The target is a bacterial sigma-54 interaction domain-containing protein.

Target sequence: MIKREFLFTIVDIKLKGNFDGYVLSLNNTVDIQKNERQVRQNIYQKGKRRYFMFNDIIGDSAAISQAKFIGQRFADSDGPVLLIGDTGTGKEMFAQAIHAHSRRQEAAFVSVNCAAVPESLLESELFGYEEGAFTGARRGGKTGLVELAHGGTLFLDEIGEMPLRLQARLLRVLQDKVVTRLGSTRFVQVNVRIICATNRNLFAMARQGQFRQDLFYRINTLLLKIPSLEAHREDIGPIVLAYLRRLRGEGYKKLSISDEAIEKLEQHDWPGNVRELLHVVDRAIALARQPVIQASDILFDADILDEEEPETPFAGRGETASCARLEAVLQKYRYNKTQAAEALGISRTTLWRRMKECGL

Starting binder sequence: MLSIELRRTRNEVTVVVKSSVENKVIRLRSEDGARVYVYGTPIYIGNDVYLDVSVYVFDKNGEIIDSDSVTVKLTDEDLQ

Structure prediction before any mutation:
Amino acid sequence: MIKREFLFTIVDIKLKGNFDGYVLSLNNTVDIQKNERQVRQNIYQKGKRRYFMFNDIIGDSAAISQAKFIGQRFADSDGPVLLIGDTGTGKEMFAQAIHAHSRRQEAAFVSVNCAAVPESLLESELFGYEEGAFTGARRGGKTGLVELAHGGTLFLDEIGEMPLRLQARLLRVLQDKVVTRLGSTRFVQVNVRIICATNRNLFAMARQGQFRQDLFYRINTLLLKIPSLEAHREDIGPIVLAYLRRLRGEGYKKLSISDEAIEKLEQHDWPGNVRELLHVVDRAIALARQPVIQASDILFDADILDEEEPETPFAGRGETASCARLEAVLQKYRYNKTQAAEALGISRTTLWRRMKECGL
Amino acid sequence: MLSIELRRTRNEVTVVVKSSVENKVIRLRSEDGARVYVYGTPIYIGNDVYLDVSVYVFDKNGEIIDSDSVTVKLTDEDLQ
């Protein structure tokens, strides 16, 4: 019998800068997964500070200036904050900036992502546990992240992904200022400022029973909408230039960017917002053959996906390779048009047009 | 430099957490079909940064078999 213990994988997880945690799943029969690192925090930090400040949020447009002004006002308050914005708009940057501008700036800032972990892991990390609370509980128990954030700030990213049962426990923290560890009946007094973030419509979810209505109204006190990048396109140039300047300060290659490349960046829809922008710029840095990033170095994700299917002028000749690939993607996602459009890197409108052209 | 290294045999998981100033080790029981989660939480207090690293071993039914955690201090070298 062949021994399978020789097939274990060593995974080296490196955290740089002001980063998220990583989740790694391993077993004998399951793929190893890595979460994407958050690489753009380096553009928004200065020197020895560990937090993003409001001054690190680049932009002078009306939309981003209004968001920064509101965030500064909320930092002076002690109530819960709800940050709403699409993926990649910088919700954690705003959360850190609010904390750093607040009276709690010298106290703990604890960041938790509610997505993509087992409920029991999230529960035990947030609320802690006594020894013997469950099979395999750590000897001596564990203090929860809510307790560790006492006197400071707890940031809950992707709050819409929090299981309903844990939402009930969070509500106790917000209402009663107490937490109970797993396996204990003793209440621990806590004073924690809660900042939540989501890209989902929590109001709609609450009406559908997917989010607790009482929790929604408790966290929806100080609401801040972070604008999408397309709502402040004039800030794209400044953001890219600040990013390149920071990379030079970290010993990376000295590169500039042409006006034509900036104009090309300004015309894109940016469904991934600033996160996508910085990924595209990093790709351009890697591809640049000159000390100046050119427009030809700018490749969007949609352009990469479309390169697999060269466009053909034979639209009237029945089935084409692009129609067959379009149908395959639609079948993969069970004709979910939103998921299929995301997989193709195109808008739902573009997907609708291509389906019409293919008779689908 | 900060590193988190995971090593697994059929019956054991070892997680080594290294920062520029500390080196800590977690050893946990495992079994066939188990899933291992490594969860890192940065904790910022003024200019100081700590990393709380928790490791959970789940059986094939989703129940926790073993768990442990360590905290390491991070320096500017670890954060670059």

Every structure here is computed, and every effect on binding is predicted from those structures rather than measured.

The first step makes replacements Y37F, N47D, I64V and S67N. Binder Y37 rests on target P118 and L121, N47 grazes K48 and R50, I64 meets F134, and S67 hydrogen-bonds to the G136 and R138 backbone. Under these replacements, predicted affinity falls steeply. F37 and V64 keep their partners and N67 reaches target Y129, but the binder moves and its D52 and S69 lose target K142. Disturbing that polar patch may be the cost.

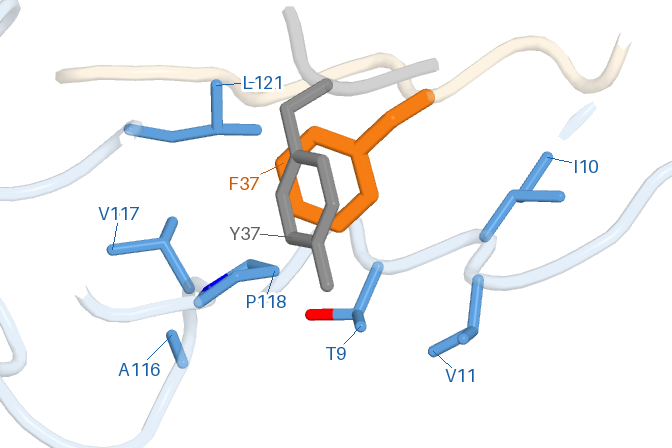
Y37F near target I10, P118 and L121, with the old side chain gray, the new one orange and target residues blue. Dashes in these pictures mark polar contacts in a single prediction; some don't hold up in repeat predictions, and the text doesn't count them.

Still from the start come I4V, R8I and T41L. Of the old residues, only T41 has a steady target partner, L145. Predicted affinity for this variant drops sharply. L41 keeps that partner, while the binder's first strand forms backbone bonds with target Y22, L24 and L26. The added contacts do not explain the decline.

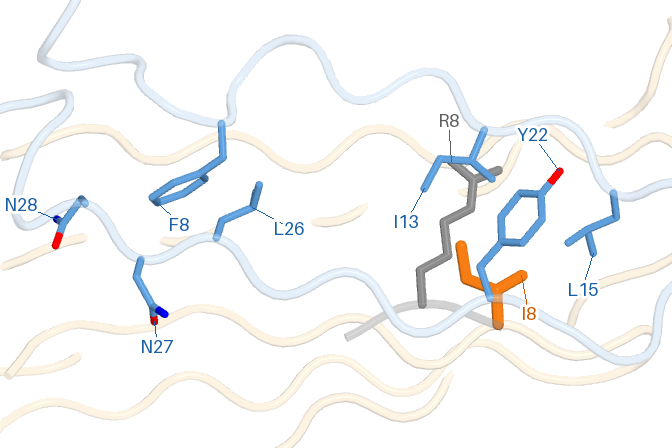
R8I near target I13, L15 and Y22.

Next are L2E, T41M and Y44L. Binder L2 is free and T41 touches target L145, while Y44 lies against R50, Y51 and F109, bonding to the last two. The modelled effect on binding is unfavorable. M41 gains neighbors, and L44 keeps the backbone pairing with target F109 but loses its packing there and the bond to Y51. Leucine may fill this aromatic site poorly.

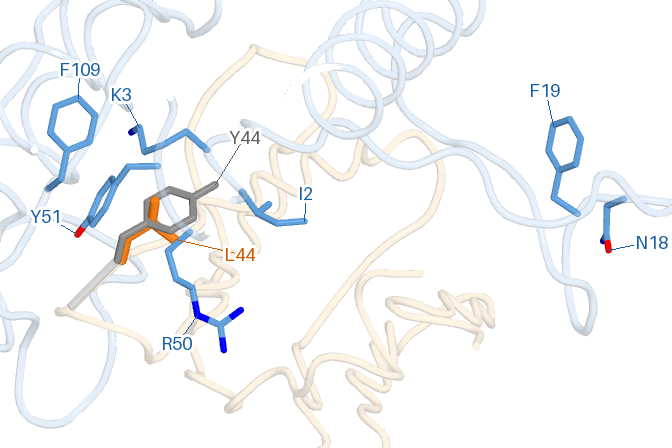
Y44L near target K3, Y51 and F109.

T41V, D78L and L79S alter the same strand position beside target L145 and two tail residues, of which only L79 brushes the target, at R50. What they do to predicted binding is weaken it. V41 still meets target L145, and the new tail residues touch nothing steadily. The binder shifts, but no cause stands out.

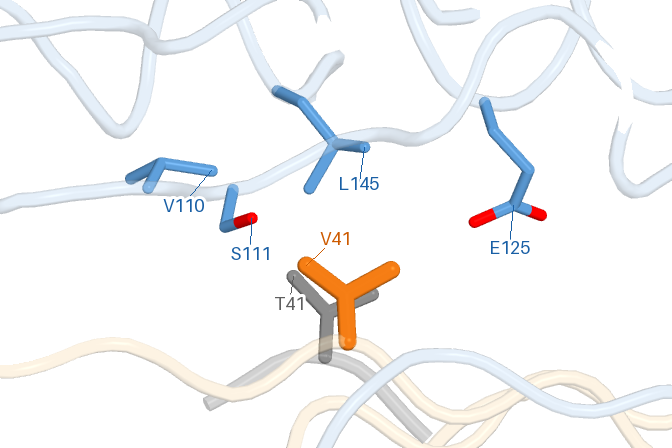
T41V near target V110, S111 and L145.

The following step tries I4F, R7K, S69Q and L79F. Binder I4 and R7 lack steady partners, S69 sits against target K142, and L79 skims R50. Here, computed binding goes down. F4 finds target F8 and L24, and F79 finds V39, but Q69 hardly reaches K142. Again, a looser hold on that lysine may matter.

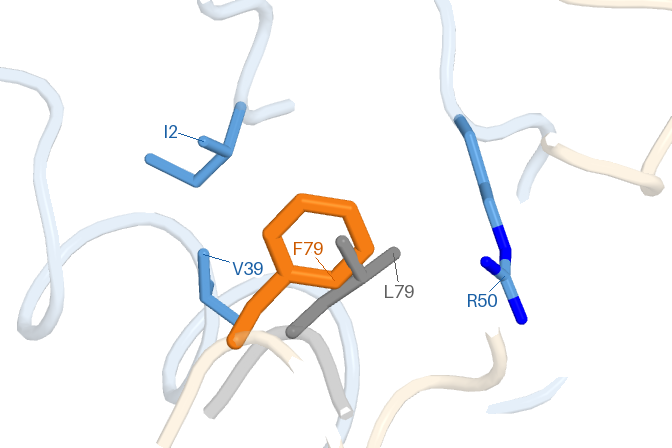
L79F near target I2, V39 and R50, with the old binder laid onto the new pose.

Y39H comes with L51V, L79F and Q80N. Binder Y39 covers target V117, L121 and E125, while the other three contribute little contact. Under this set, expected affinity declines. The binder resettles, with V51 on target F19 and F79 on L15 and G17. H39 retains only E125, so losing nonpolar cover is a plausible cost.

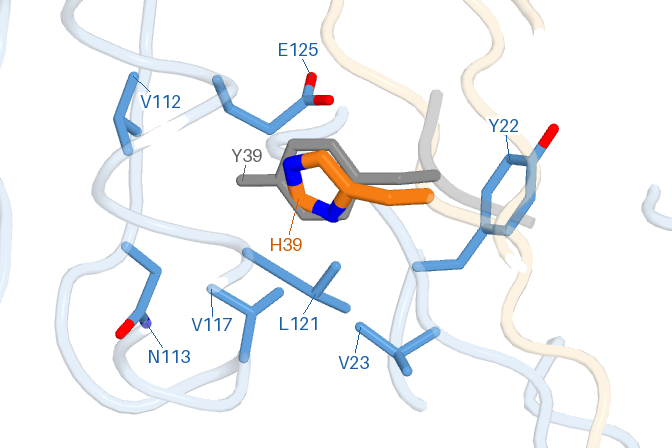
Y39H near target V117, L121 and E125.

G40M, I45V, D52Y and F58L follow. Binder G40 is unengaged, I45 touches target A108, and F58 touches P118 and L121. D52 forms a salt bridge with target K142 but sits close to the like-charged E125. Predicted affinity for this variant goes up, and it becomes the incumbent, carrying all four replacements forward.

Y52 now hydrogen-bonds to target E125 and lies against L145 and L148. M40 reaches target N35, V45 keeps A108, and L58 keeps only L121. Trading charge repulsion for a ring against two leucines is the likeliest benefit, though D52Y is not tested alone.

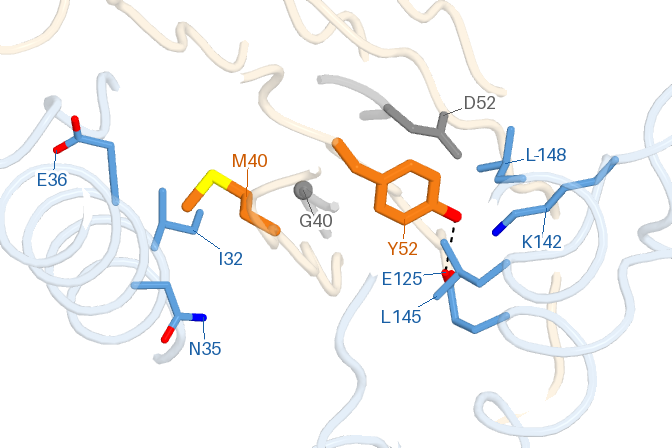
D52Y and G40M with target N35, E125, K142, L145 and L148.

The new incumbent receives I4V, R10K and V38I. The only steady contact among the old residues is R10's backbone pairing with target D20. The predicted effect on binding is roughly nil, so the incumbent stays. None of the new residues engages the target, which suggests that the pairing is dispensable.

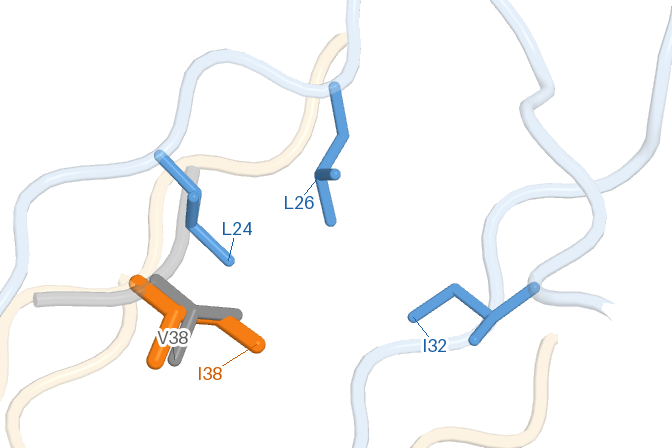
V38I near target L24, L26 and I32.

T9E, Y52K and Q80L are tried together. Binder T9 grazes target G21 and Y22, Q80 grazes R40, and Y52 spans E125, L145 and L148. These replacements weaken modelled binding. K52 keeps target L148 and bonds to the T143 backbone, but gives up E125 and L145 and brings positive charge beside K142. Flanked by an acid and a base, this position probably suits neither charge. Binder D66 also loses its salt bridge to target R138.

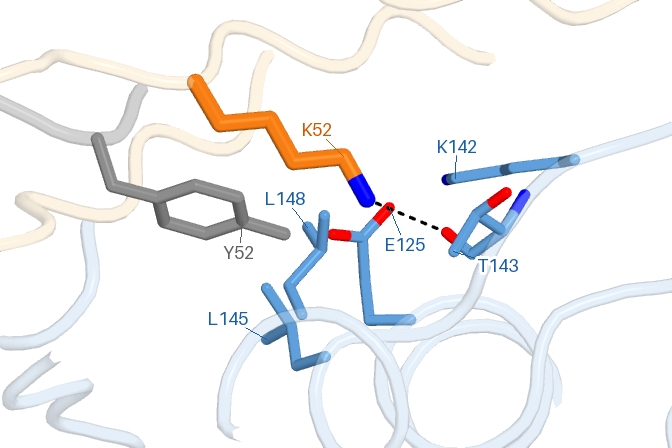
Y52K near target E125, K142, T143 and L148.

Another step combines P42D, I64F and L79T. Binder P42 lightly touches target V39 and F109, I64 sits on L121 and F134, and L79 on R40 and I43. Note on this trio: predicted binding goes down. F64 adds target S120, but T79 lets go, and D42 puts a charge near F109. Either of those last two changes could be responsible.

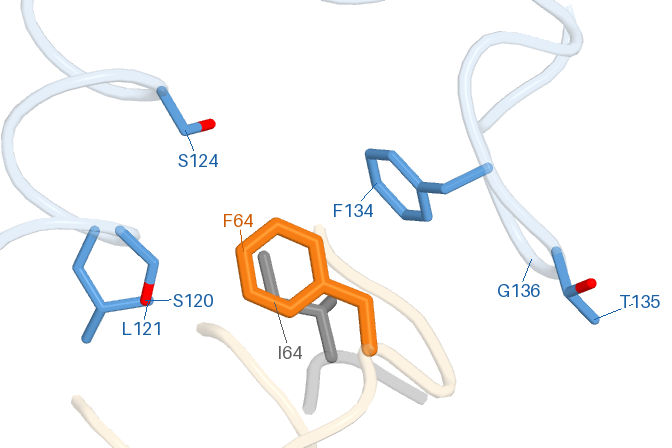
I64F near target S120, L121 and F134.

Then come L2P, I4V and R8K. Binder L2 touches target E36, R8 leans on L24, and I4 is free. Under these replacements, computed affinity holds about steady, and the incumbent is retained. Both contacts vanish, as do binder M40's with target N35, binder Y44's with target I43, and binder L79's with target R40. These contacts appear to be peripheral.

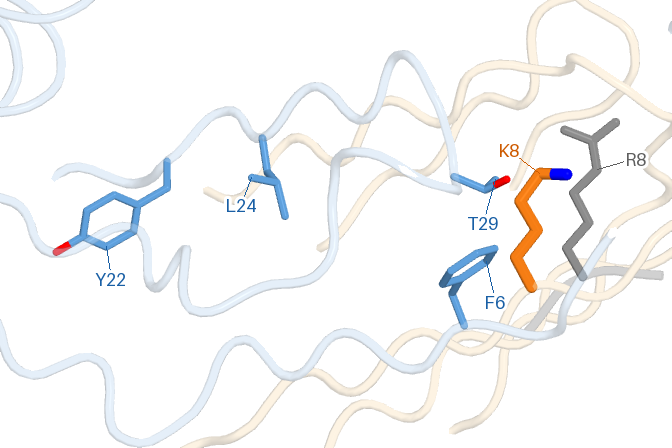
R8K near target Y22 and L24.

L2M and R8Q revisit the positions facing target E36 and L24, joined by Y39K, whose tyrosine now rests on V117. Predicted affinity for the variant goes down. M2 adds target R40, Q8 makes only glancing contact, and K39 keeps V117 while forming a salt bridge with E125. Binder Y52 switches its hydrogen bond from E125 to the T143 backbone. The salt bridge may not repay the cost of partly burying a lysine.

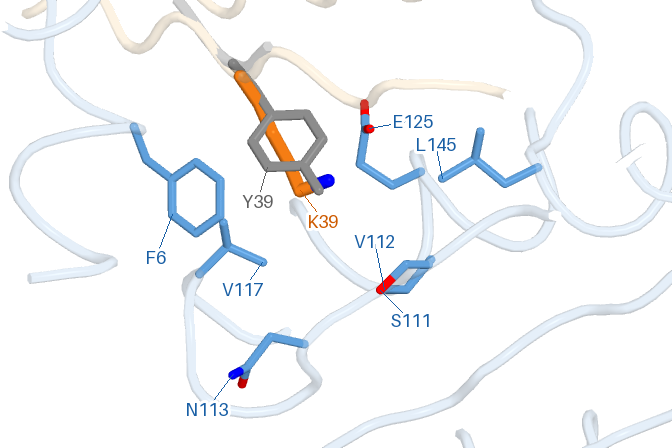
Y39K near target V117 and E125.

Y39A, P42A and L79F change the residues that meet target V117, brush V39 and F109, and rest on R40 and I43, respectively. The expected effect on binding is unfavorable. A42 and F79 find target F6 and R50 as the binder moves, while A39 loses V117. Alanine is probably too short to cover that surface.

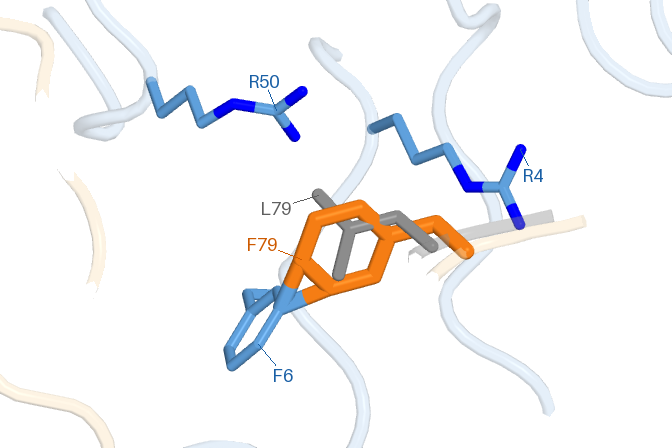
L79F near target R4, F6 and R50, with the old binder laid onto the new pose.

R8I, R27L and L51Y come next. Binder R8 lies on target L24, R27 hydrogen-bonds to the R138 backbone, and L51 skims V39. What this set does to predicted binding is weaken it. I8 only grazes target I10, and L27 and Y51 have no steady partner. With the whole binder displaced, the contacts single out no cause.

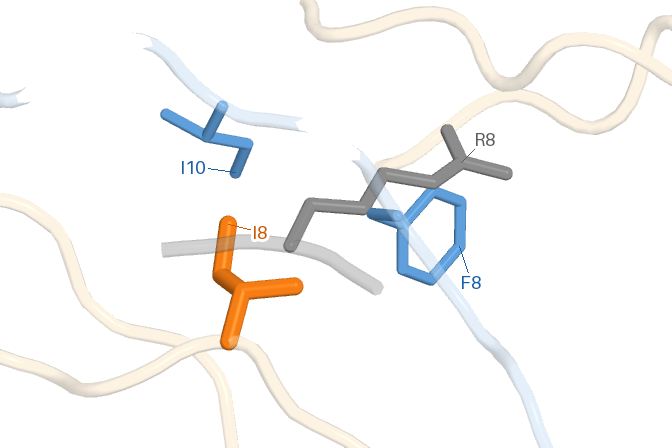
R8I near target F8 and I10, with the old binder laid onto the new pose.

R35S, Y39L and S69Y make up the next step. Binder R35 is unengaged, Y39 sits on target V117, and S69 now just reaches K142. Note on this combination: predicted binding goes up, and the variant becomes the incumbent.

S35 remains free, and L39 covers target V117 and E125. Y69 lies along target R138 and K142 and hydrogen-bonds to the T143 backbone. Binder T41 regains target L145, while Y52 gains K142 and again exchanges its E125 bond for one to T143. Rings pack well against the long stems of arginine and lysine, which may outweigh the loss of binder R27's and D66's links to R138. No replacement's share is isolated.

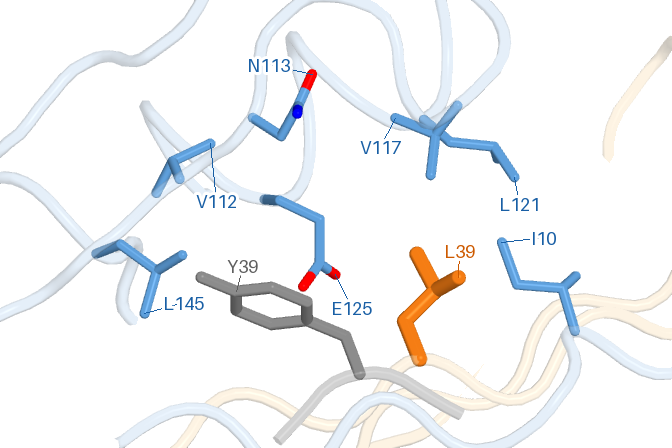
Y39L near target V117, L121 and E125.

This design is the best overall, with a confidently modelled interface and far better predicted binding than the start. It carries R35S, Y39L, G40M, I45V, D52Y, F58L and S69Y.

Final binder sequence: MLSIELRRTRNEVTVVVKSSVENKVIRLRSEDGASVYVLMTPIYVGNDVYLYVSVYVLDKNGEIIDSDYVTVKLTDEDLQ

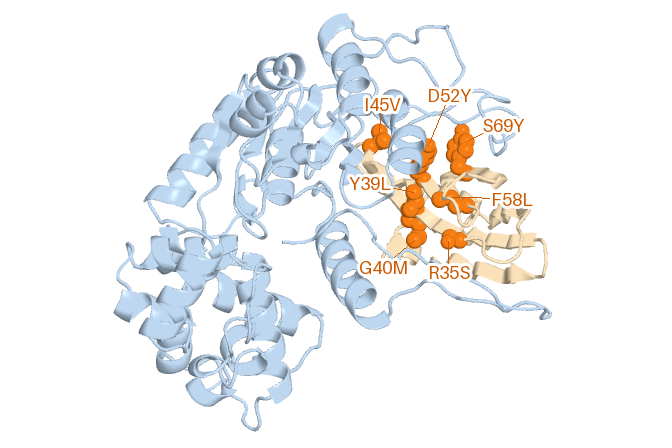
The final complex, with the target pale blue, the binder pale orange and side chains that differ from the start as orange spheres.

The predictions favor uncharged aromatics around target K142: binder Y52 against L145 and L148, and Y69 along R138, both bonding to the T143 backbone. They also favor nonpolar cover over target V117, P118, L121 and F134, supplied by binder Y37, L39, L58 and I64. Binder S54 and Y56, never varied, provide hydroxyls for target E125 and K142, while S67 pairs with G136 and D68 forms a salt bridge with R138. On the other side, binder Y44 pairs with target F109 and meets Y51, and D76 offsets the charge of R50.

Because replacements always come in groups, the cautions are tentative. The predictions discourage either charge at binder position 52, histidine, lysine or alanine at 39, and leucine at 44. Every variant that replaces binder T41 or L79 also fares worse, and extra contacts from the binder's first strand bring no evident gain.